# Minibinder mutations against a Hymenobacter plasmid recombination protein

The target was a plasmid recombination protein from Hymenobacter.

Target sequence: MAYAIIKWGRIQTVVQAASATAHNYRQYEVSNADQEAPHPNIEFVNVAERDYWEVASERITEAGITPRRKDAVRCVEAFITASPEFFKCDPNGWTADYSQSNWLKDTRIFLTEKFGEKNLIAFQLHQDEKTPHIHAVIVPITPNGQLSARGLFNPATMRGYQREYAEKMKDHL

Starting binder sequence: DDAVDDILEELNYADWNGQNDDDDDDDDEAAEFDPSNPEDAELLRLWRSFRDNPSFDDDIMERFARLLRRIVRELQ

Folding the sequences together gives this model.
Amino acid sequence: MAYAIIKWGRIQTVVQAASATAHNYRQYEVSNADQEAPHPNIEFVNVAERDYWEVASERITEAGITPRRKDAVRCVEAFITASPEFFKCDPNGWTADYSQSNWLKDTRIFLTEKFGEKNLIAFQLHQDEKTPHIHAVIVPITPNGQLSARGLFNPATMRGYQREYAEKMKDHL
Amino acid sequence: DDAVDDILEELNYADWNGQNDDDDDDDDEAAEFDPSNPEDAELLRLWRSFRDNPSFDDDIMERFARLLRRIVRELQ
């Protein structure tokens, strides 16, 4: 049986943000990507492919927040996929195009309902690697208007996110 | 499958704490993940490597999925 996977990671520094940006938008050659993959990577939010630190900082400023610590987490990346058997392949062994899939659309809805649409600053489908996956970038602003990755990602909440996501994806799996 | 989701939750928590261990590690809840258990250690290693997949033909996510399936069978 297929299962849903969501993996969370912090982006705390300018260098981390630049590295993630460059990697995700293929600004250099990526050895595990297949140049012959038939379906493109697609960004749905950060369409100008701007640096994550710049976009996050603009959102934080727009929200009226001045971070007190230089190491405050500005971005949380969600790496989202499913076990490989979820993804259909054609007779040539290439994965089907997931850019119009309900899996992709419902994943975006899950993130925007959980974290706020304005705080989802990137949402990118990768189809140039063997297993399709999504890179989403979230500015961790709480409903109370605070920049707090710890407020959104702590033992209590992290226990629930995988189960809630798996439940929302139940009909796809 | 609650077992899969339980393991994925523990991996997220273990990896999240391991990424930043400055003063934010005041979290007293020990991950139930046992780093001395060879299968748990390998599962976490694969989890941490999803972005750094070494090649198209040696897919980390396929290796992760096979190991996770084996671990879940052993629990049942």
């Amino acid at each position: 049986m297929a299962y849903a996977i969501i993996k969370w990671g912090r982006i705390q520094t300018v260098v981390q943000a630049a590295s993630a940006t460059a990697h995700n938008y293929r600004q250099y050659e990526v050895s595990n990507a297949d140049q012959e993959a038939p379906h493109p990577n697609i960004e749905f939010v950060n369409v100008a492919e701007r640096d994550y630190w710049e976009v996050a900082s603009e959102r934080i400023t727009e929200a009226g927040i001045t971070p007190r610590r230089k190491d405050a987490v500005r971005c949380v990346e969600a790496f989202i996929t499913a076990s490989p058997e979820f993804f259909k392949c054609d007779p040539n062994g290439w994965t089907a195009d997931y850019s119009q899939s309900n899996w992709l659309k419902d994943t975006r809805i899950f993130l925007t309902e959980k974290f706020g649409e304005k705080n989802l600053i990137a949402f990118q489908l990768h189809q140039d690697e063997k297993t399709p996956h999504i890179h989403a970038v979230i500015v961790p602003i709480t409903p109370n208007g605070q920049l707090s990755a710890r407020g959104l990602f702590n033992p209590a909440t992290m226990r629930g996110y995988q189960r809630e996501y798996a439940e929302k994806m139940k009909d796809h799996l | 499958d609650d077992a899969v989701d339980d393991i994925l939750e523990e991996l997220n928590y273990a990896d999240w704490n391991g990424q930043n261990d400055d003063d934010d590690d005041d979290d007293d809840e020990a991950a139930e993940f046992d780093p001395s258990n060879p299968e748990d250690a390998e599962l976490l290693r694969l989890w941490r490597s999803f972005r750094d997949n070494p090649s198209f033909d040696d897919d980390i996510m396929e290796r992760f999925a096979r190991l996770l399936r084996r671990i879940v069978r052993e629990l049942q």

All structures and outcomes below were computed predictions, and none was measured in a lab.

Trial 1. With Glu9→Tyr/Asp24→Glu/Trp47→Glu, predicted affinity fell sharply, and the starting design remained the parent sequence. Binder Glu9 had formed a salt bridge with target Arg163, Trp47 had rested against target Ile5 and Lys7, and Asp24 had only grazed target Arg150. The variant could not be placed reliably on the target. Losing the charge pair or replacing a large aromatic with an acid could each have been responsible.

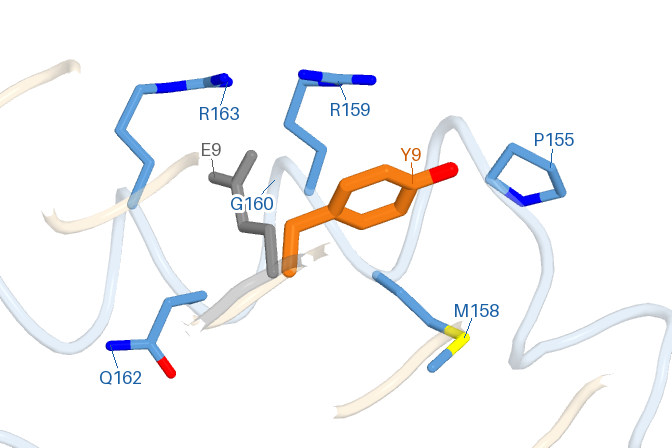
Glu9→Tyr near target Arg159, Gln162 and Arg163, with the old side chain in gray, the new one in orange and target residues in blue. Dashes in these pictures mark polar contacts in a single prediction; the text follows the consensus of the predictions, so the two can differ.

Trial 2. Asp5→Asn/Glu9→Asp/Ser55→Glu left predicted affinity about level and was not kept. Binder Asn5 preserved the hydrogen bond to target Gln162. The shorter Asp9 gave up the salt bridge to target Arg163 but bonded to the backbone there, while Glu55 gained hydrogen bonds to target Ser31 and Asn32. Gains and losses may have cancelled.

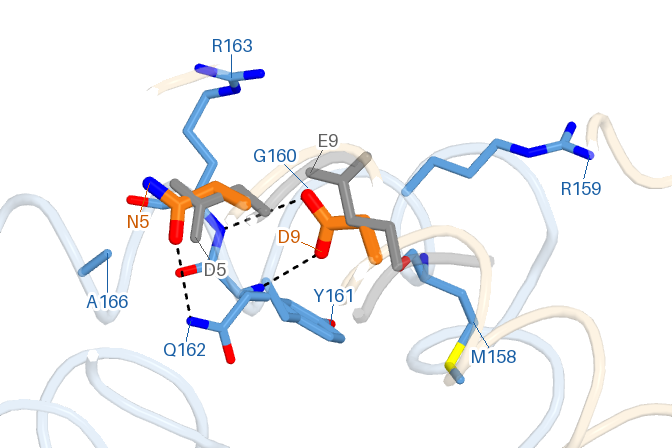
Glu9→Asp and Asp5→Asn beside target Arg159, Gly160, Gln162 and Arg163.

Trial 3. Asp2→Glu made no appreciable difference to predicted affinity, so the parent sequence stood. Neither acid held a steady contact with the target, which fit the lack of effect from a slightly longer side chain.

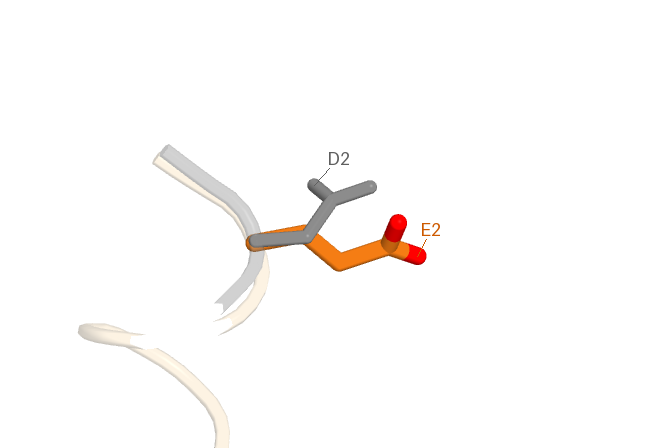
Asp2→Glu, with no target residue near enough to draw.

Trial 4. Asp57→Asn/Asp59→Arg/Leu68→Tyr brought a large fall in predicted affinity and was discarded. Of these binder residues, only Leu68 had made a steady contact, against target Tyr3, and the variant had no dependable bound position. A bulkier tyrosine may have fitted poorly, or removing two acids may have disturbed the start of the binder's third helix.

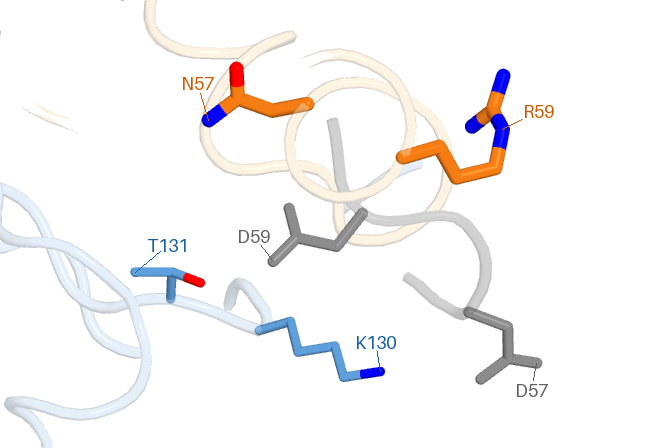
Asp59→Arg and Asp57→Asn near target Lys130 and Thr131, with the variant overlaid on the parent's pose.

Trial 5. After Ala31→Met, predicted affinity rose, and the variant became the parent sequence. This binder loop position had no lasting contact with the target before or after. The gain belonged to this single mutation, but the contacts did not explain it.

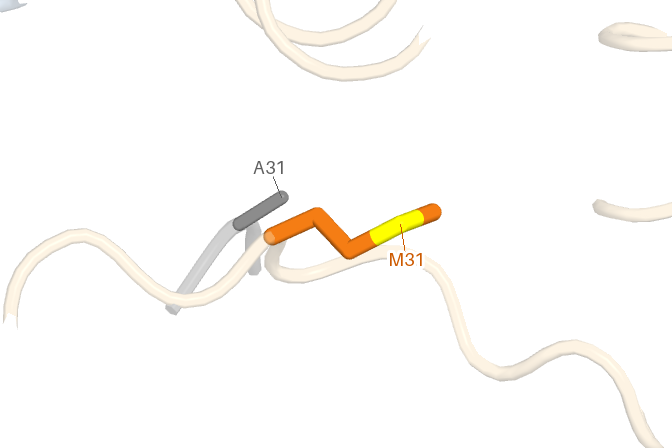
Ala31→Met, with no target residue within drawing range.

Trial 6. Ile7→Leu/Ala30→Glu/Met61→Phe raised predicted affinity, and all three mutations were carried forward. Binder Met61 had touched target Thr81 and Thr131; Phe61 kept both and also reached Ile5 and Pro84, suggesting that a broad ring filled this largely nonpolar patch better. Glu30 added a salt bridge to target Arg159, while position 7 stayed off the interface. Elsewhere, binder Phe50 and Arg51 gained contact with target Lys7, and the Pro54 backbone bonded to target His23. No one mutation could be given the credit.

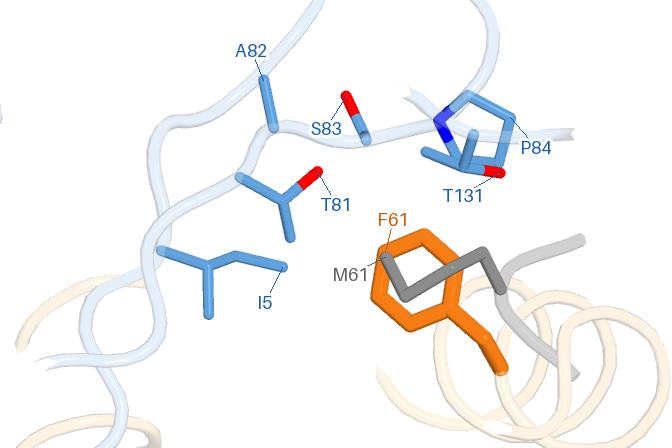
Met61→Phe among target Ile5, Thr81, Pro84 and Thr131.

Trial 7. With Glu10→Ala/Glu32→Trp/Arg69→Tyr, predicted affinity fell, and the parent sequence was retained. Binder Arg69 had paired with target Glu85, lain against Tyr3 and hydrogen-bonded to the Met1 backbone, whereas the uncharged tyrosine merely brushed Met1. Ala10 lost a salt bridge to target Arg159, and position 32 made no steady contact in either form. The two lost charge pairs were a plausible cause.

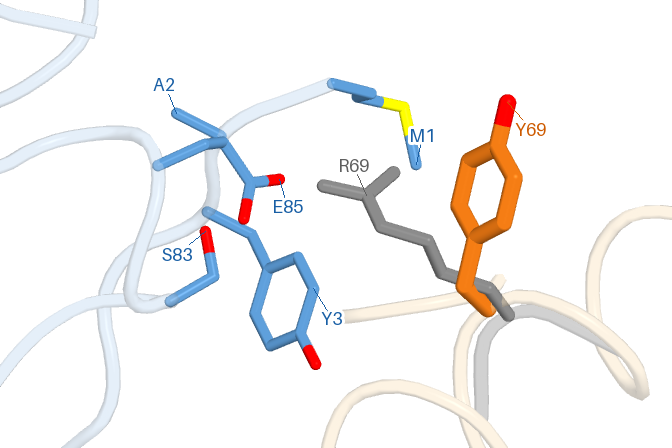
Arg69→Tyr beside target Met1, Tyr3 and Glu85.

Trial 8. Under Asp2→Phe/Asp6→Lys/Asp24→Gln, predicted affinity held roughly steady, and the mutations were not adopted. The salt bridges from binder Asp6 to target Arg163 and from Asp24 to target Arg150 both disappeared, while position 2 still only skimmed Arg163. Those two bridges therefore seemed dispensable, perhaps because water competes well for exposed charges.

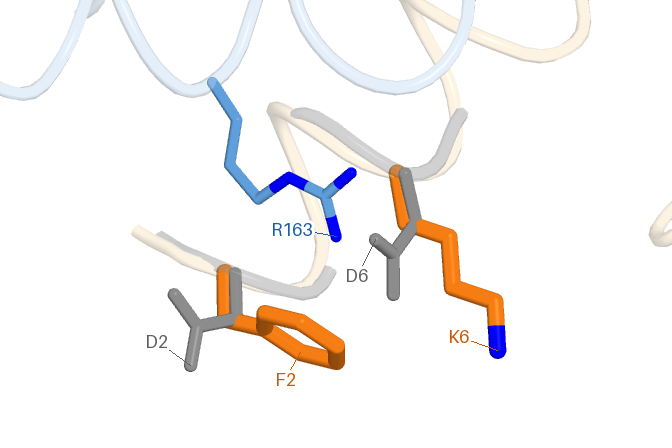
Asp2→Phe and Asp6→Lys near target Arg163.

Trial 9. Asp1→Gly/Asp24→Asn/Phe61→Leu lowered predicted affinity and was dropped. Binder Leu61 touched target Thr81 and Thr131 but, like the earlier methionine, missed Ile5 and Pro84. Binder Pro54 also lost its hold on target His23, and Phe56 shifted from target Thr131 to Glu129. Gly1 hardly met the target. Asn24 lost the bridge to target Arg150, but that loss had been tolerated in trial 8, making the missing ring at 61 the likelier explanation.

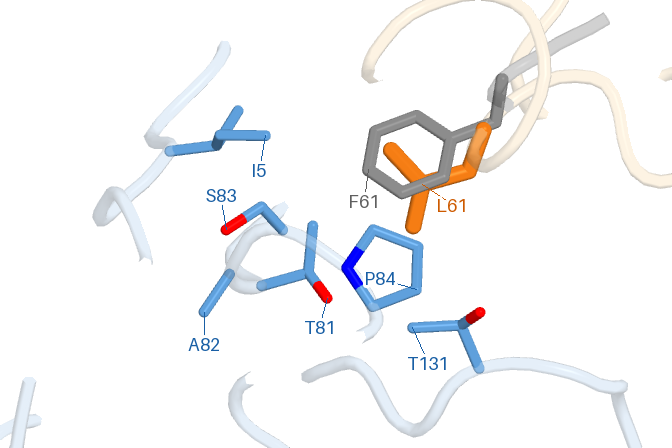
Phe61→Leu with target Ile5, Thr81, Pro84 and Thr131.

Trial 10. Phe56→Val alone made predicted affinity fall steeply, so the parent sequence kept its phenylalanine. That ring had lain against target Phe79, Thr131 and His133, and valine reached only the first two. Binder Arg51 also lost its salt bridge to target Glu77 and its contacts with Lys7 and Phe79. The large aromatic probably both covered the target's rings and braced the surrounding binder loop.

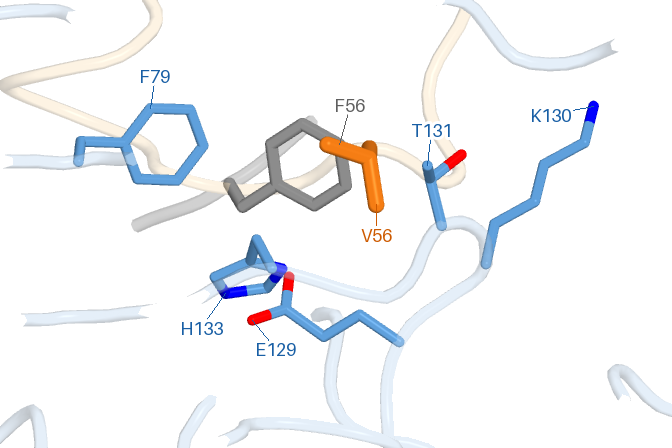
Phe56→Val near target Phe79, Thr131 and His133, with the old binder overlaid on the new pose.

Trial 11. Arg51→His/Asn53→Gly/Asp58→Gln produced a rise in predicted affinity and gave the new parent sequence. Binder His51 stayed against target Lys7 and Phe79, replaced the salt bridge to Glu77 with a hydrogen bond, and bonded to Lys7 through its own backbone. Gln58 kept hydrogen bonds to target Thr131 while removing a negative charge from beside target Glu129, which may have eased repulsion. Gly53 made no steady contact. The set gained despite losing the bridge from binder Asp15 to target Lys7, though each mutation's share was unresolved.

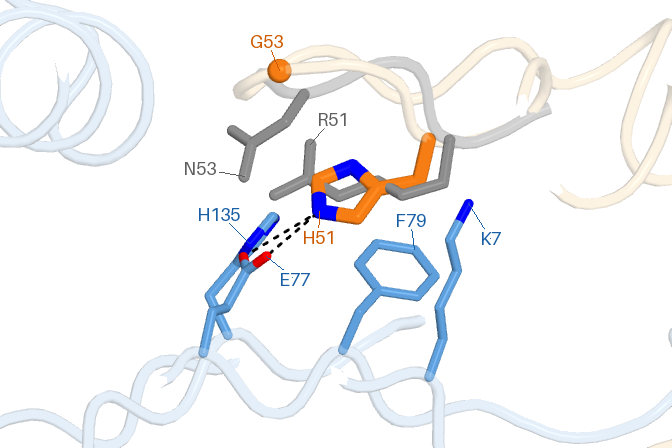
Arg51→His and Asn53→Gly near target Lys7, Glu77, Phe79 and His135.

Trial 12. Following Asp2→Glu/Pro54→Phe/Ser55→Lys, predicted affinity fell far below that of the parent sequence, which stayed in place. No trustworthy complex emerged. Binder Pro54 had nestled against target Ala20 and His23, Ser55 had grazed His23, and Asp2 had by now paired with target Arg163. Since Asp2→Glu had been neutral in an earlier background, the loop mutations were more suspect, particularly the exchange of a compact, rigid proline for a bulky aromatic.

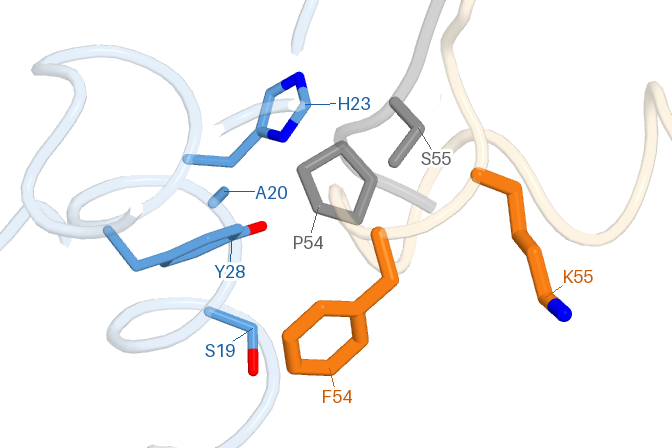
Pro54→Phe and Ser55→Lys beside target Ser19, Ala20, His23 and Tyr28.

Trial 13. Gln19→Thr/Gln58→Ser/Phe61→Ser was rejected after a large fall in predicted affinity. Binder Gln19 had hydrogen-bonded to the backbone of target Arg10, Gln58 had bonded to target Thr131, and Phe61 had covered the patch around target Ile5 and Pro84. The smaller replacements may have been unable to reach these partners, although the variant's placement was too uncertain to show this.

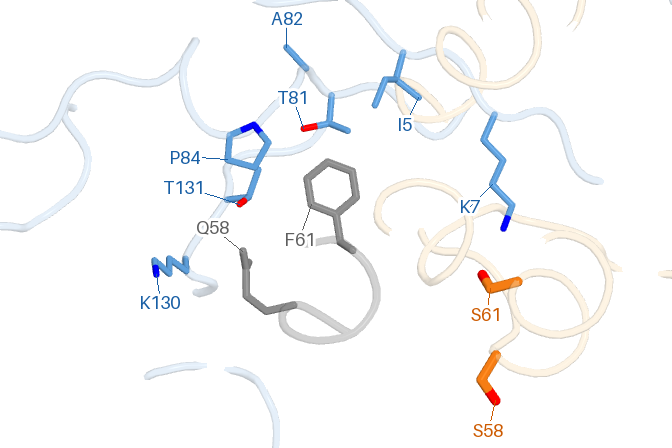
Phe61→Ser and Gln58→Ser near target Ile5, Thr81, Pro84, Lys130 and Thr131, with the variant overlaid on the parent's pose.

Trial 14. With Ala65→Gly, predicted affinity fell heavily, and alanine was retained. Binder Ala65 had sat against target Pro84 and made a backbone hydrogen bond to target Tyr3; glycine left only a faint touch on Tyr3. More distant contacts shifted too, with binder Trp47 losing its backbone bond to target Lys7 and Asp15 regaining its bridge there. Removing the methyl group probably cost a close fit, and flexible glycine may also have loosened the third helix.

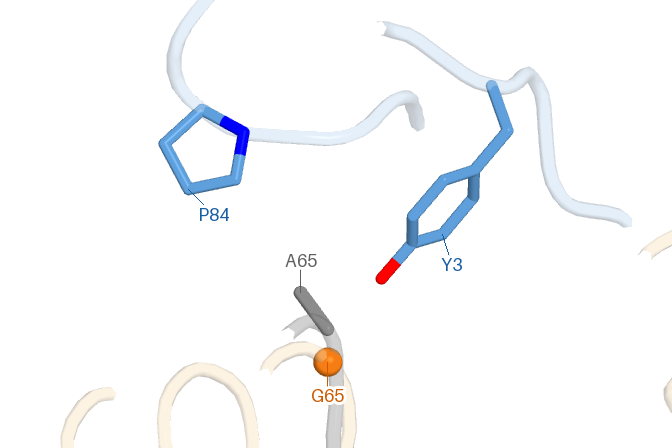
Ala65→Gly beside target Tyr3 and Pro84.

Trial 15. Trp47→Phe/Pro54→Phe/Gln58→Glu sent predicted affinity sharply down and was not kept. The variant had no reliable binding arrangement. Binder Phe47 offered less surface than tryptophan to target Ile5 and Lys7, Phe54 replaced the proline against target Ala20 and His23, and Glu58 restored a negative charge near target Glu129. Both variants carrying Phe54 fared poorly, but neither isolated it.

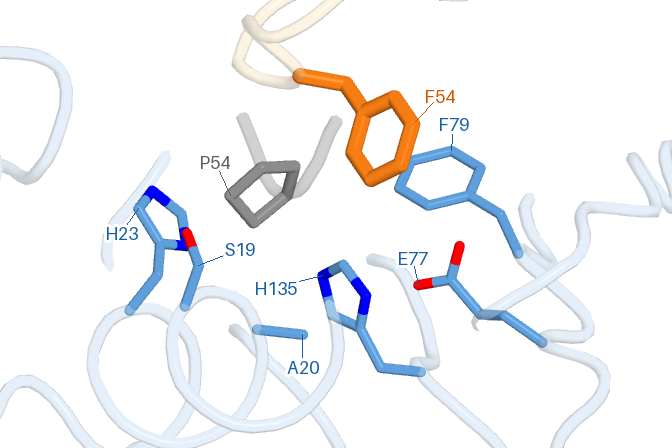
Pro54→Phe near target Ala20, His23, Glu77 and Phe79, with the variant overlaid on the parent's pose.

The best design overall came from trial 11. It carried Ile7→Leu/Ala30→Glu/Ala31→Met/Arg51→His/Asn53→Gly/Asp58→Gln/Met61→Phe, had a confidently modelled interface, and stood far above the start in predicted affinity.

Final binder sequence: DDAVDDLLEELNYADWNGQNDDDDDDDDEEMEFDPSNPEDAELLRLWRSFHDGPSFDQDIFERFARLLRRIVRELQ

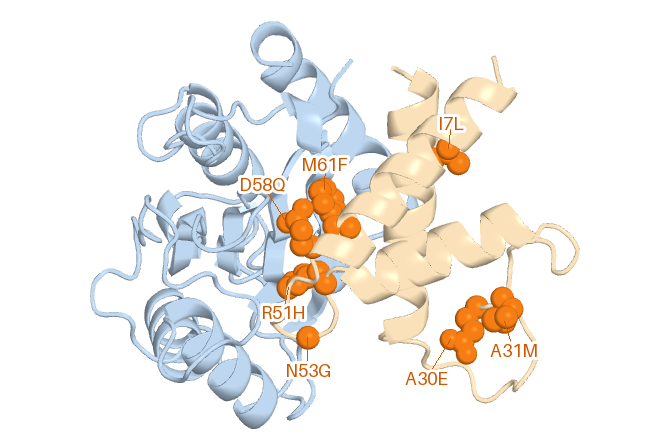
The whole final complex, with the target in pale blue, the binder in pale orange and side chains that differ from the start as orange spheres.

The predictions favored aromatic binder side chains against the target's strands: Phe56 on target Phe79 and His133, and Phe61 across target Ile5, Thr81, Pro84 and Thr131. They also favored alanine over glycine at binder position 65, against target Pro84, and methionine at 31 for reasons that remained unclear. Single mutations supported the choices at 31, 56 and 65. Combined mutations pointed less firmly to Phe61, to Trp47 on target Ile5 and Lys7, to compact Pro54 by target His23, and to the hydrogen-bonding His51 and Gln58 by target Glu77 and Thr131. Binder Asn12 and Trp16 made extensive contacts around target Trp8 but were never varied.

Among the binder's charges, the predictions leaned toward an acid at 9 facing target Arg163 and an arginine at 69 facing target Glu85, whereas the acids at 6 and 24 appeared replaceable. They argued against shrinking binder residues 56, 61 or 65 and, more tentatively, against replacing Trp47, adding bulk at 54 or placing an acid at 58 beside target Glu129.